# Fitting a nanobody to a PAAR protein

The surface this nanobody covers combines a short strand, a patch of aromatic side chains and the N-terminus of its target, a PAAR repeat-containing protein from the Burkholderia cepacia complex.

Target sequence: MKRPICVGDATTHGGVVKTASSTFDLDGRKVALLHDVVSCPEHGDNPIMECGEGYSEGGRKWVVHRCRTRCGSQVIASSTGMKIA

Starting nanobody: QVQLQESGGGLVQAGGSLRLSCAASGSISIFASRGWYRQAPGKQRELVAVIVGTRTGYADSVKGRFTISRDNAKNTVYLQMDSLRPEDTAVYYCNANLLSYDSLEYWGQGTQVTVSS

The predicted pose of the binder on its target:
């Protein structure tokens, strides 16, 4: 399983994950779900369009490392604790 | 191959505590994710707690009452359940994902927890 994405994680366009709609707290930050919003300095706020295969809440799956956003950025998870390959 | 075995379930009064264990046999990477799910009668299975690498996570319904932990020497994951409520009554399943095997997922057979009022 790829590393989960939480509110505050960075994007490859210099934005951040702005919303996290889950009720699941990972080390003090809520996990983002499919269609949660990132900011983007180049393209404005836009939704995350990809998700992982693992955990879900209410039919919306957790967002994981390198899931793409509508504007073409990718969300980048912390590398801590998920250093396998 | 990995096999998971839960233990520690049972009947407990509301406000009480239980400690669930999930022992894994076979090779397990210390960076694999380990988690606990529960399923109450007539309800969908829900994720309760997870360890992903060094990070721990909890559902809001149990945060502050449940604690997930790991003992790597024993290849065992624990769920300490405190301040139990009748709505915590469920079958609890442990789960492991082995990232070195590209999303291989393992489940235990489950252990019943019953919290009486």
């Amino acid at each position: 399983m790829k590393r989960p994405i939480c509110v505050g994680d960075a994007t490859t366009h210099g934005g951040v994950v702005k919303t996290a709609s889950s009720t699941f707290d990972l080390d003090g930050r809520k996990v983002a779900l499919l269609h949660d919003v990132v900011s983007c300095p180049e393209h404005g706020d836009n939704p995350i369009m990809e998700c992982g295969e693992g955990y879900s809440e209410g039919g919306r799956k957790w967002v994981v490392h390198r899931c793409r956003t509508r504007c073409g950025s990718q969300v980048i998870a912390s590398s801590t604790g998920m250093k396998i390959a | 191959q990995v096999q998971l075995q839960e233990s520690g379930g049972g009947l407990v009064q509301a406000g009480g505590s239980l400690r669930l264990s999930c022992a894994a046999s076979g090779s397990i990477s210390i960076f694999a994710s380990r988690g606990w799910y529960r399923q109450a009668p007539g309800k969908q299975r829900e994720l309760v707690a997870v360890i992903v690498g060094t990070r721990t996570g909890y559902a809001d319904s149990v945060k502050g009452r449940f604690t997930i932990s790991r003992d790597n020497a024993k290849n065992t994951v624990y769920l300490q359940m405190d301040s139990l409520r009748p709505e915590d009554t469920a079958v609890y399943y442990c789960n492991a994902n082995l990232l070195s095997y590209d999303s291989l997922e393992y489940w235990g057979q489950g252990t019943q927890v019953t919290v009486s009022s």

All structures and binding effects here are computed predictions, not measurements. Numbering runs sequentially along each chain, without an antibody scheme. Every swap is in the binder, and each mutant is built on and compared with the baseline, the best design so far.

## The loops around the target's N-terminus

What happens with Y101→E, at a CDR3 position with no steady target contact? Predicted affinity is higher, and the swap is kept. The glutamate finds no steady partner either, and the binder's V52 loses touch with the target's M82, so the contacts leave the gain unexplained.

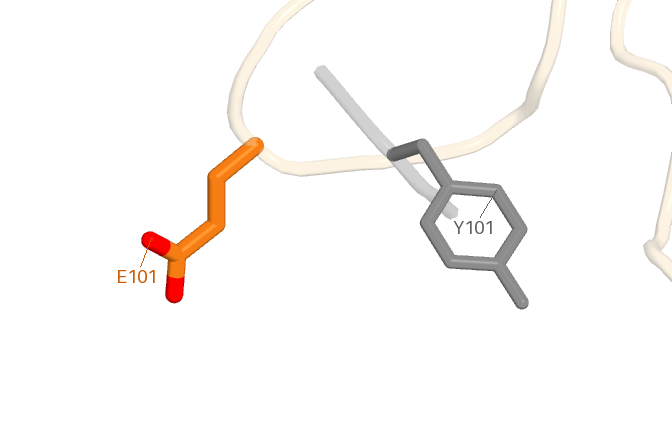
Y101→E has no target residue near enough to draw; close-ups show old side chains in gray, new ones in orange and target residues in blue. Dashes in these pictures mark polar contacts in a single prediction; the description keeps to bonds found in a majority of the models.

How about A32→N in CDR1 with V52→I in CDR2, where the old residues rest on the target's M1 and P4, respectively? The pair is predicted to boost binding and joins the baseline. N32 has no steady contact, while I52 stays on P4. The larger hydrophobic side chain may fit the proline better, but neither swap is tested alone.

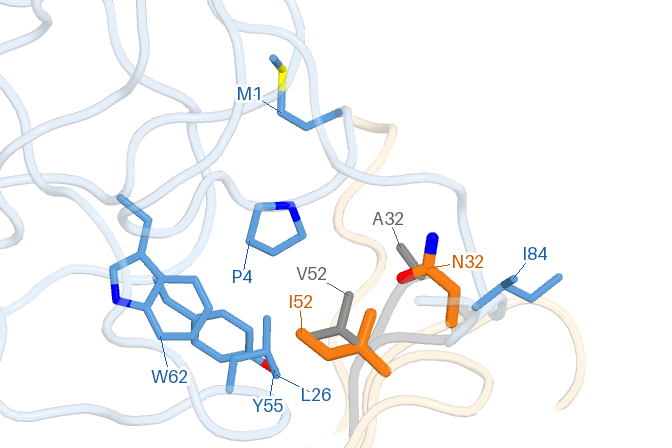
A32→N and V52→I with the target's M1, P4, L26 and Y55.

## CDR2 and the target's strand

The binder's R55 lies against the target's L26 and forms a salt bridge with D27. Its T54 grazes the target's G81, G57 skims the F24–L26 strand, and S100 has no steady contact. What do T54→I, R55→K, G57→S and S100→G do together? Predicted affinity is far lower, and the baseline stands. The mutant cannot be placed reliably on the target, so no contacts point to a cause.

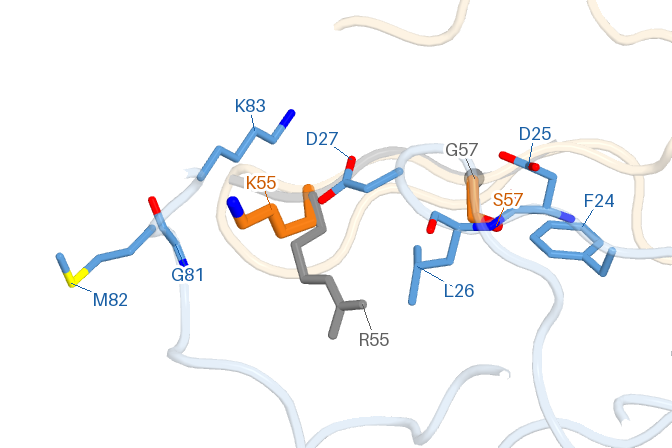
R55→K and G57→S with the target's F24, D25, L26 and D27.

What if I52→S and G57→Y change the residues beside the target's P4 and strand? This is a much poorer predicted binder, again without a trustworthy pose, and it is dropped. Serine may give up useful packing, or tyrosine may crowd the strand.

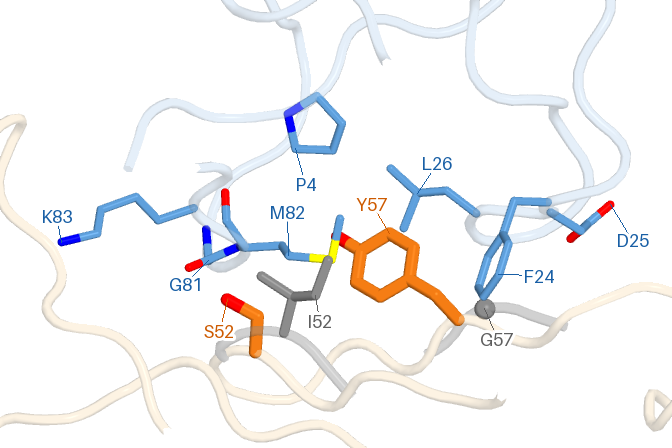
I52→S and G57→Y with the target's P4, F24, D25 and L26.

How does R55→T fare alone, given the arginine's contacts with the target's L26 and D27? Predicted affinity is about the same, so R55 stays. Threonine still touches both, reaches M82 and hydrogen-bonds to the backbone of G81. These gains may offset the loss of the salt bridge and of one hydrogen bond from the binder's T56 to D27.

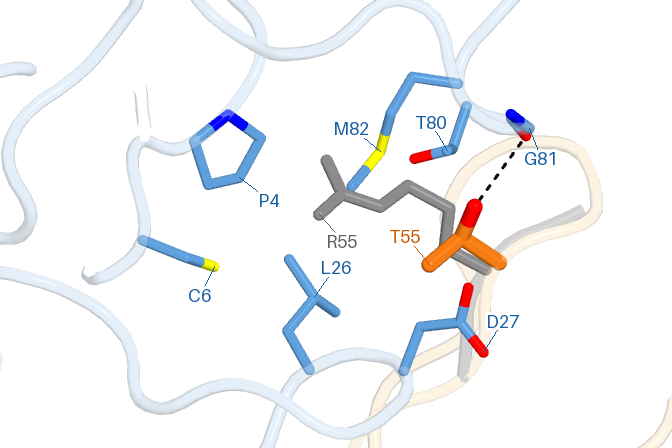
R55→T with the target's L26, D27, G81 and M82.

## Around the target's M1 and Y55

The binder's S33 hydrogen-bonds to the target's Y55. What follows from S33→E? It is predicted to diminish binding and is not kept. Glutamate loses that bond and only brushes the target's M1, suggesting that a long, charged side chain suits this spot poorly.

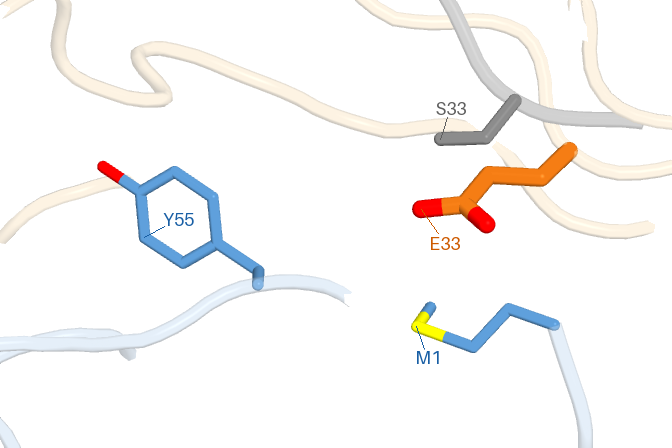
S33→E with the target's M1 and Y55.

And what of S33→A at that same serine, together with L99→E, whose leucine just reaches the target's M1? This mutant is a better predicted binder and becomes the baseline. A33 nestles against M1, while the binder's L98 and E99 both form backbone hydrogen bonds with it. The serine's bond thus seems dispensable when M1 is held in other ways.

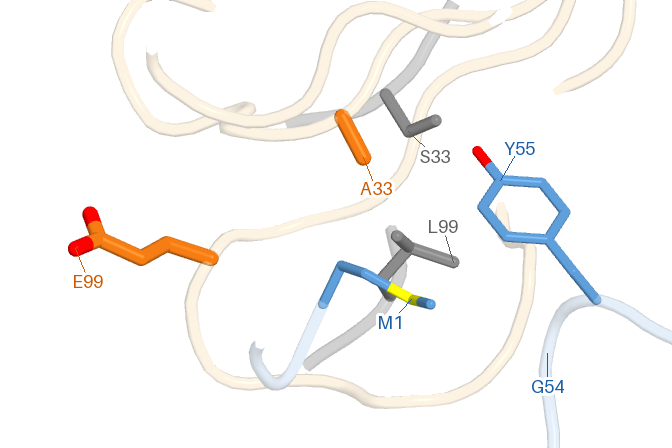
S33→A and L99→E with the target's M1, G54 and Y55.

## CDR2 and its neighbors

The binder's V50 sits on the target's F24 and Y55, I52 on P4, and G57 by the strand, while L104 has no steady contact. Where do V50→Y, I52→G, G57→Q and L104→K lead? Predicted affinity falls sharply, and the mutant is discarded. No dependable pose emerges. All three mutants replacing G57 end this way, hinting that there is little room there, though each carries other swaps.

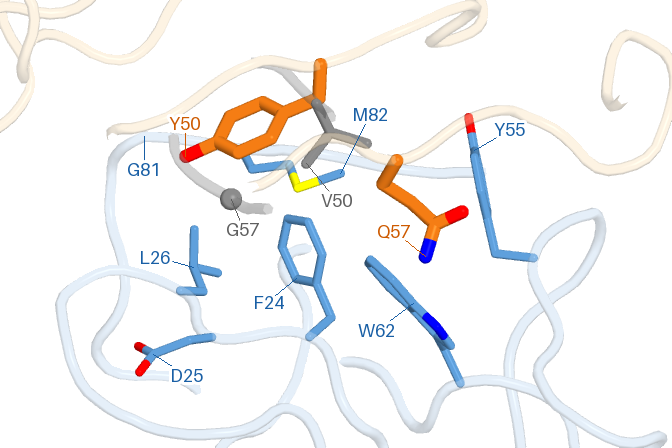
V50→Y and G57→Q with the target's F24, L26, Y55 and W62.

In the current baseline, the binder's R55 also touches the target's T80 and hydrogen-bonds to the backbone of P4. What does R55→T do here? It is predicted to diminish binding, so arginine remains. Threonine again contacts L26, D27 and G81, but misses P4 and T80, and the binder's T56 loses a bond to D27. Arginine probably has more to lose in this setting.

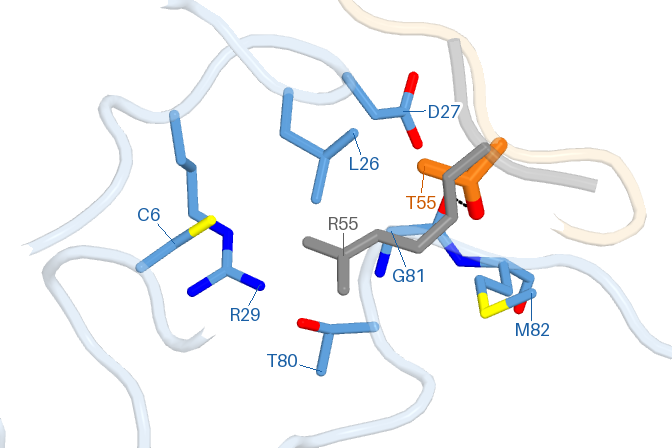
R55→T with the target's L26, D27, T80 and G81.

The binder's N32 now touches the target's M1 and hydrogen-bonds to its backbone. What if N32→A accompanies R55→I, at the arginine bridging to the target's D27? Predicted affinity is lower, and neither swap is kept. A32 lets go of M1, while I55 merely leans on L26 and D27. Neither side chain can hydrogen-bond, which may explain the decline.

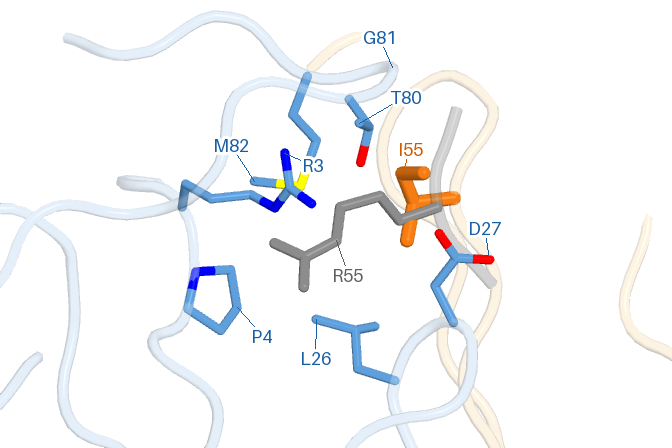
R55→I with the target's P4, L26, D27 and T80.

What about N32→Y, V50→D, Y58→F and N97→Q? The binder's N32 holds the target's M1, N97 grazes it, V50 meets F24 and Y55, and Y58 pairs with D25 through the backbone. The result is a far poorer predicted binder and is set aside. Y32 lies on M1 and R3 without the hydrogen bond, Q97 has no steady contact, and F58 preserves the pairing. D50 loses Y55, and placing its charge against an aromatic patch is plausibly costly.

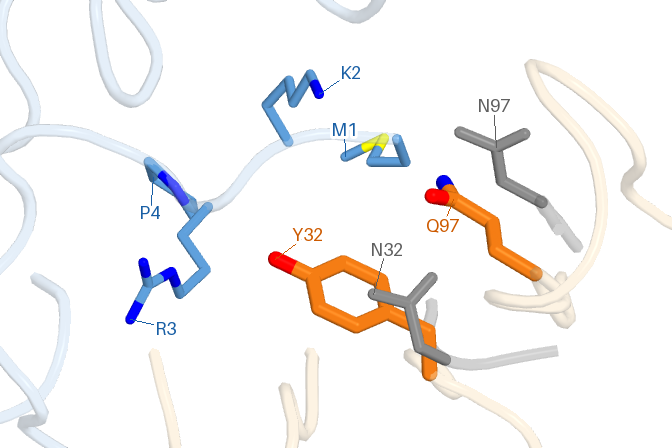
N32→Y and N97→Q with the target's M1, K2, R3 and P4.

How do N32→S, R55→D, Y58→L and S100→N fare, replacing residues that bond to the target's M1, D27 and D25 and one that brushes M1? They are predicted to diminish binding greatly, leaving the baseline unchanged. S32 releases M1, while L58 and N100 behave like their predecessors. D55 gains a salt bridge with the target's R3 but sits near the negative D27, so repulsion may contribute.

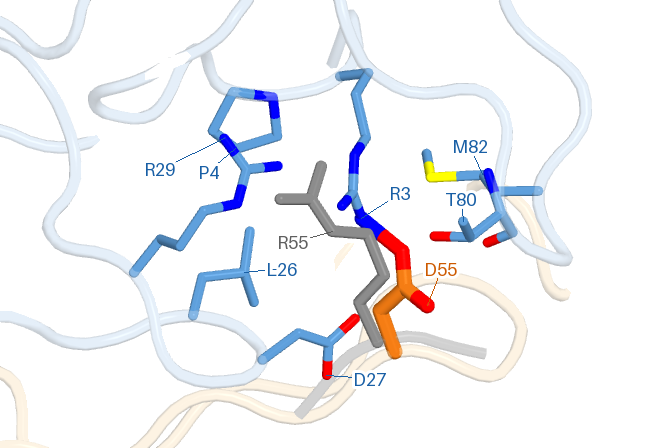
R55→D with the target's R3, L26, D27 and R29.

The binder's I30, R34 and G53 have no steady contacts, while R55 spans the target's P4, L26, D27 and T80. What comes of I30→S, R34→M, G53→D and R55→T? Predicted affinity is higher, and all four carry forward. D53 forms a salt bridge with the target's R3, and T55 hydrogen-bonds to R3 while still touching L26 and D27. M34 skims the target's Y55, and S30 remains free. Since threonine alone brought no gain, its value here may depend on the neighboring aspartate.

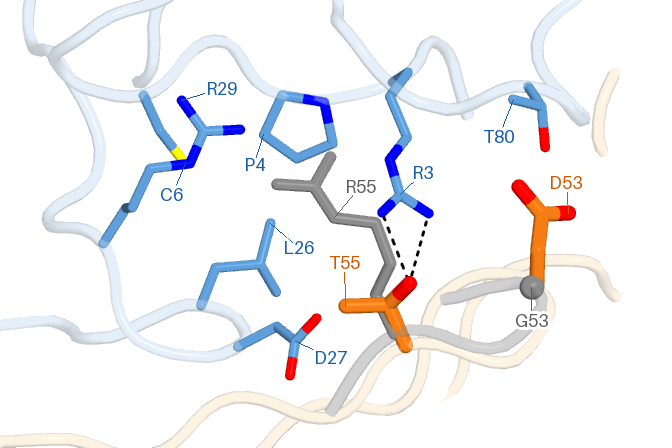
G53→D and R55→T with the target's R3, L26 and D27.

## CDR3 and the target's loops

The binder's D102 touches the target's E53 and pairs with the backbone of G54. What if D102→G is combined with D53→G, at the aspartate bridging to the target's R3? This mutant is a poorer predicted binder, so both aspartates stay. The salt bridge and G54 pairing disappear, as do bonds from the binder's T55 to R3 and E101 to M1. Losses at either site could be responsible.

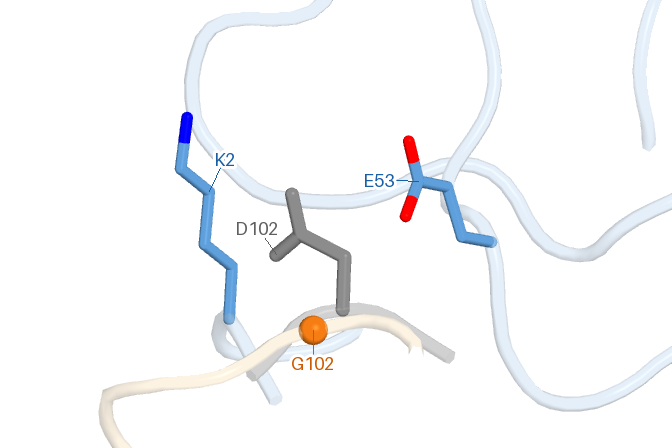
D102→G with the target's K2 and E53.

The binder's N97 now rests on the target's M1, and E99 pairs with its backbone. What do N97→D and E99→V bring? Predicted affinity is much lower, and the pair is dropped. The pose shifts, with D97 grazing the target's Y55 and V99 lying on K2. The binder's A33 and L98 also lose their contacts with M1, suggesting that this grip helps position the nanobody.

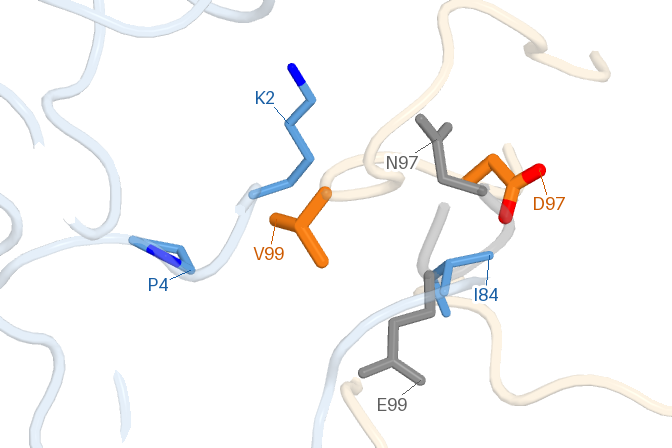
N97→D and E99→V with the target's K2, P4 and I84.

What about N97→G, D102→E and S103→R, where the binder's N97 touches the target's M1, D102 meets E53 and G54, and S103 brushes E53? The trio is predicted to boost binding and is kept. G97 has no steady contact, but the binder's I52 reaches M1. R103 forms a salt bridge with E53, which may outweigh E102 sitting near that same negative charge and losing the G54 bond.

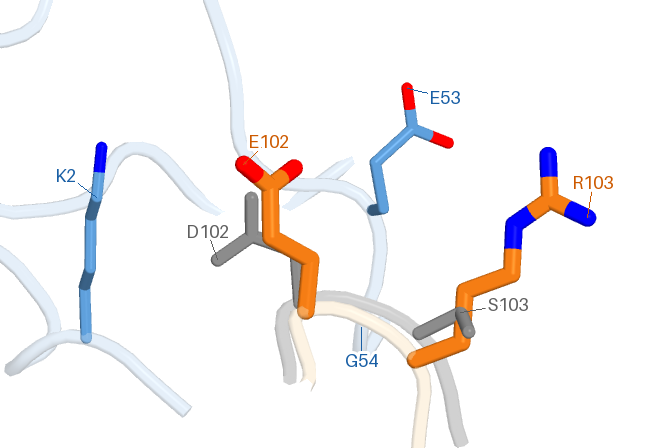
D102→E and S103→R with the target's K2, E53 and G54.

## What this target wants

That last mutant is the best overall, a far better predicted binder than the start, with a confidently modelled interface.

Final nanobody: QVQLQESGGGLVQAGGSLRLSCAASGSISSFNAMGWYRQAPGKQRELVAVIIDTTTGYADSVKGRFTISRDNAKNTVYLQMDSLRPEDTAVYYCNAGLESEERLEYWGQGTQVTVSS

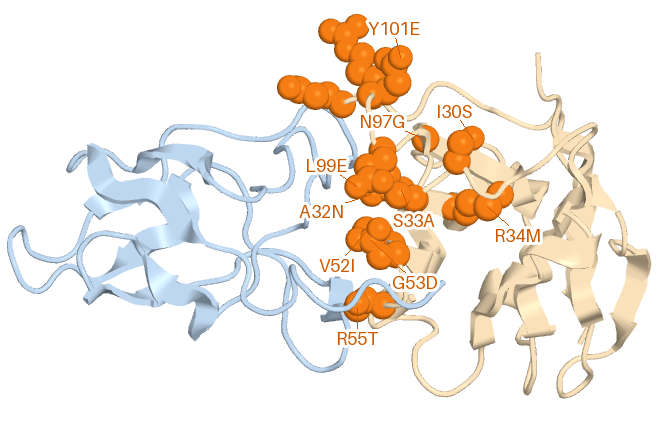
The final complex, with the target pale blue, the binder pale orange and side chains that differ from the start as orange spheres.

The predictions favor keeping the binder's hydrophobic Y37, L47, V50, I52 and A59 against the target's F24, Y55, W62 and P4. Alongside, binder positions 56, 58 and 60 pair through the backbone with the target's D27, D25 and T23, and the binder's D60 and K63 bridge to the target's K30 and D25.

They also favor enclosing the target's M1 with asparagine at binder position 32, a small nonpolar residue at 33, and backbone bonds from 98, 99 and 101. Complementary charge appears useful, with an acid at 53 facing the target's R3, supported by threonine at 55, and arginine at 103 facing the target's E53.

The predictions argue against glutamate at 33 and, less firmly because those swaps come in groups, against acids at 50 or 55, shrinking I52, replacing G57 or disturbing CDR3's hold on the target's M1.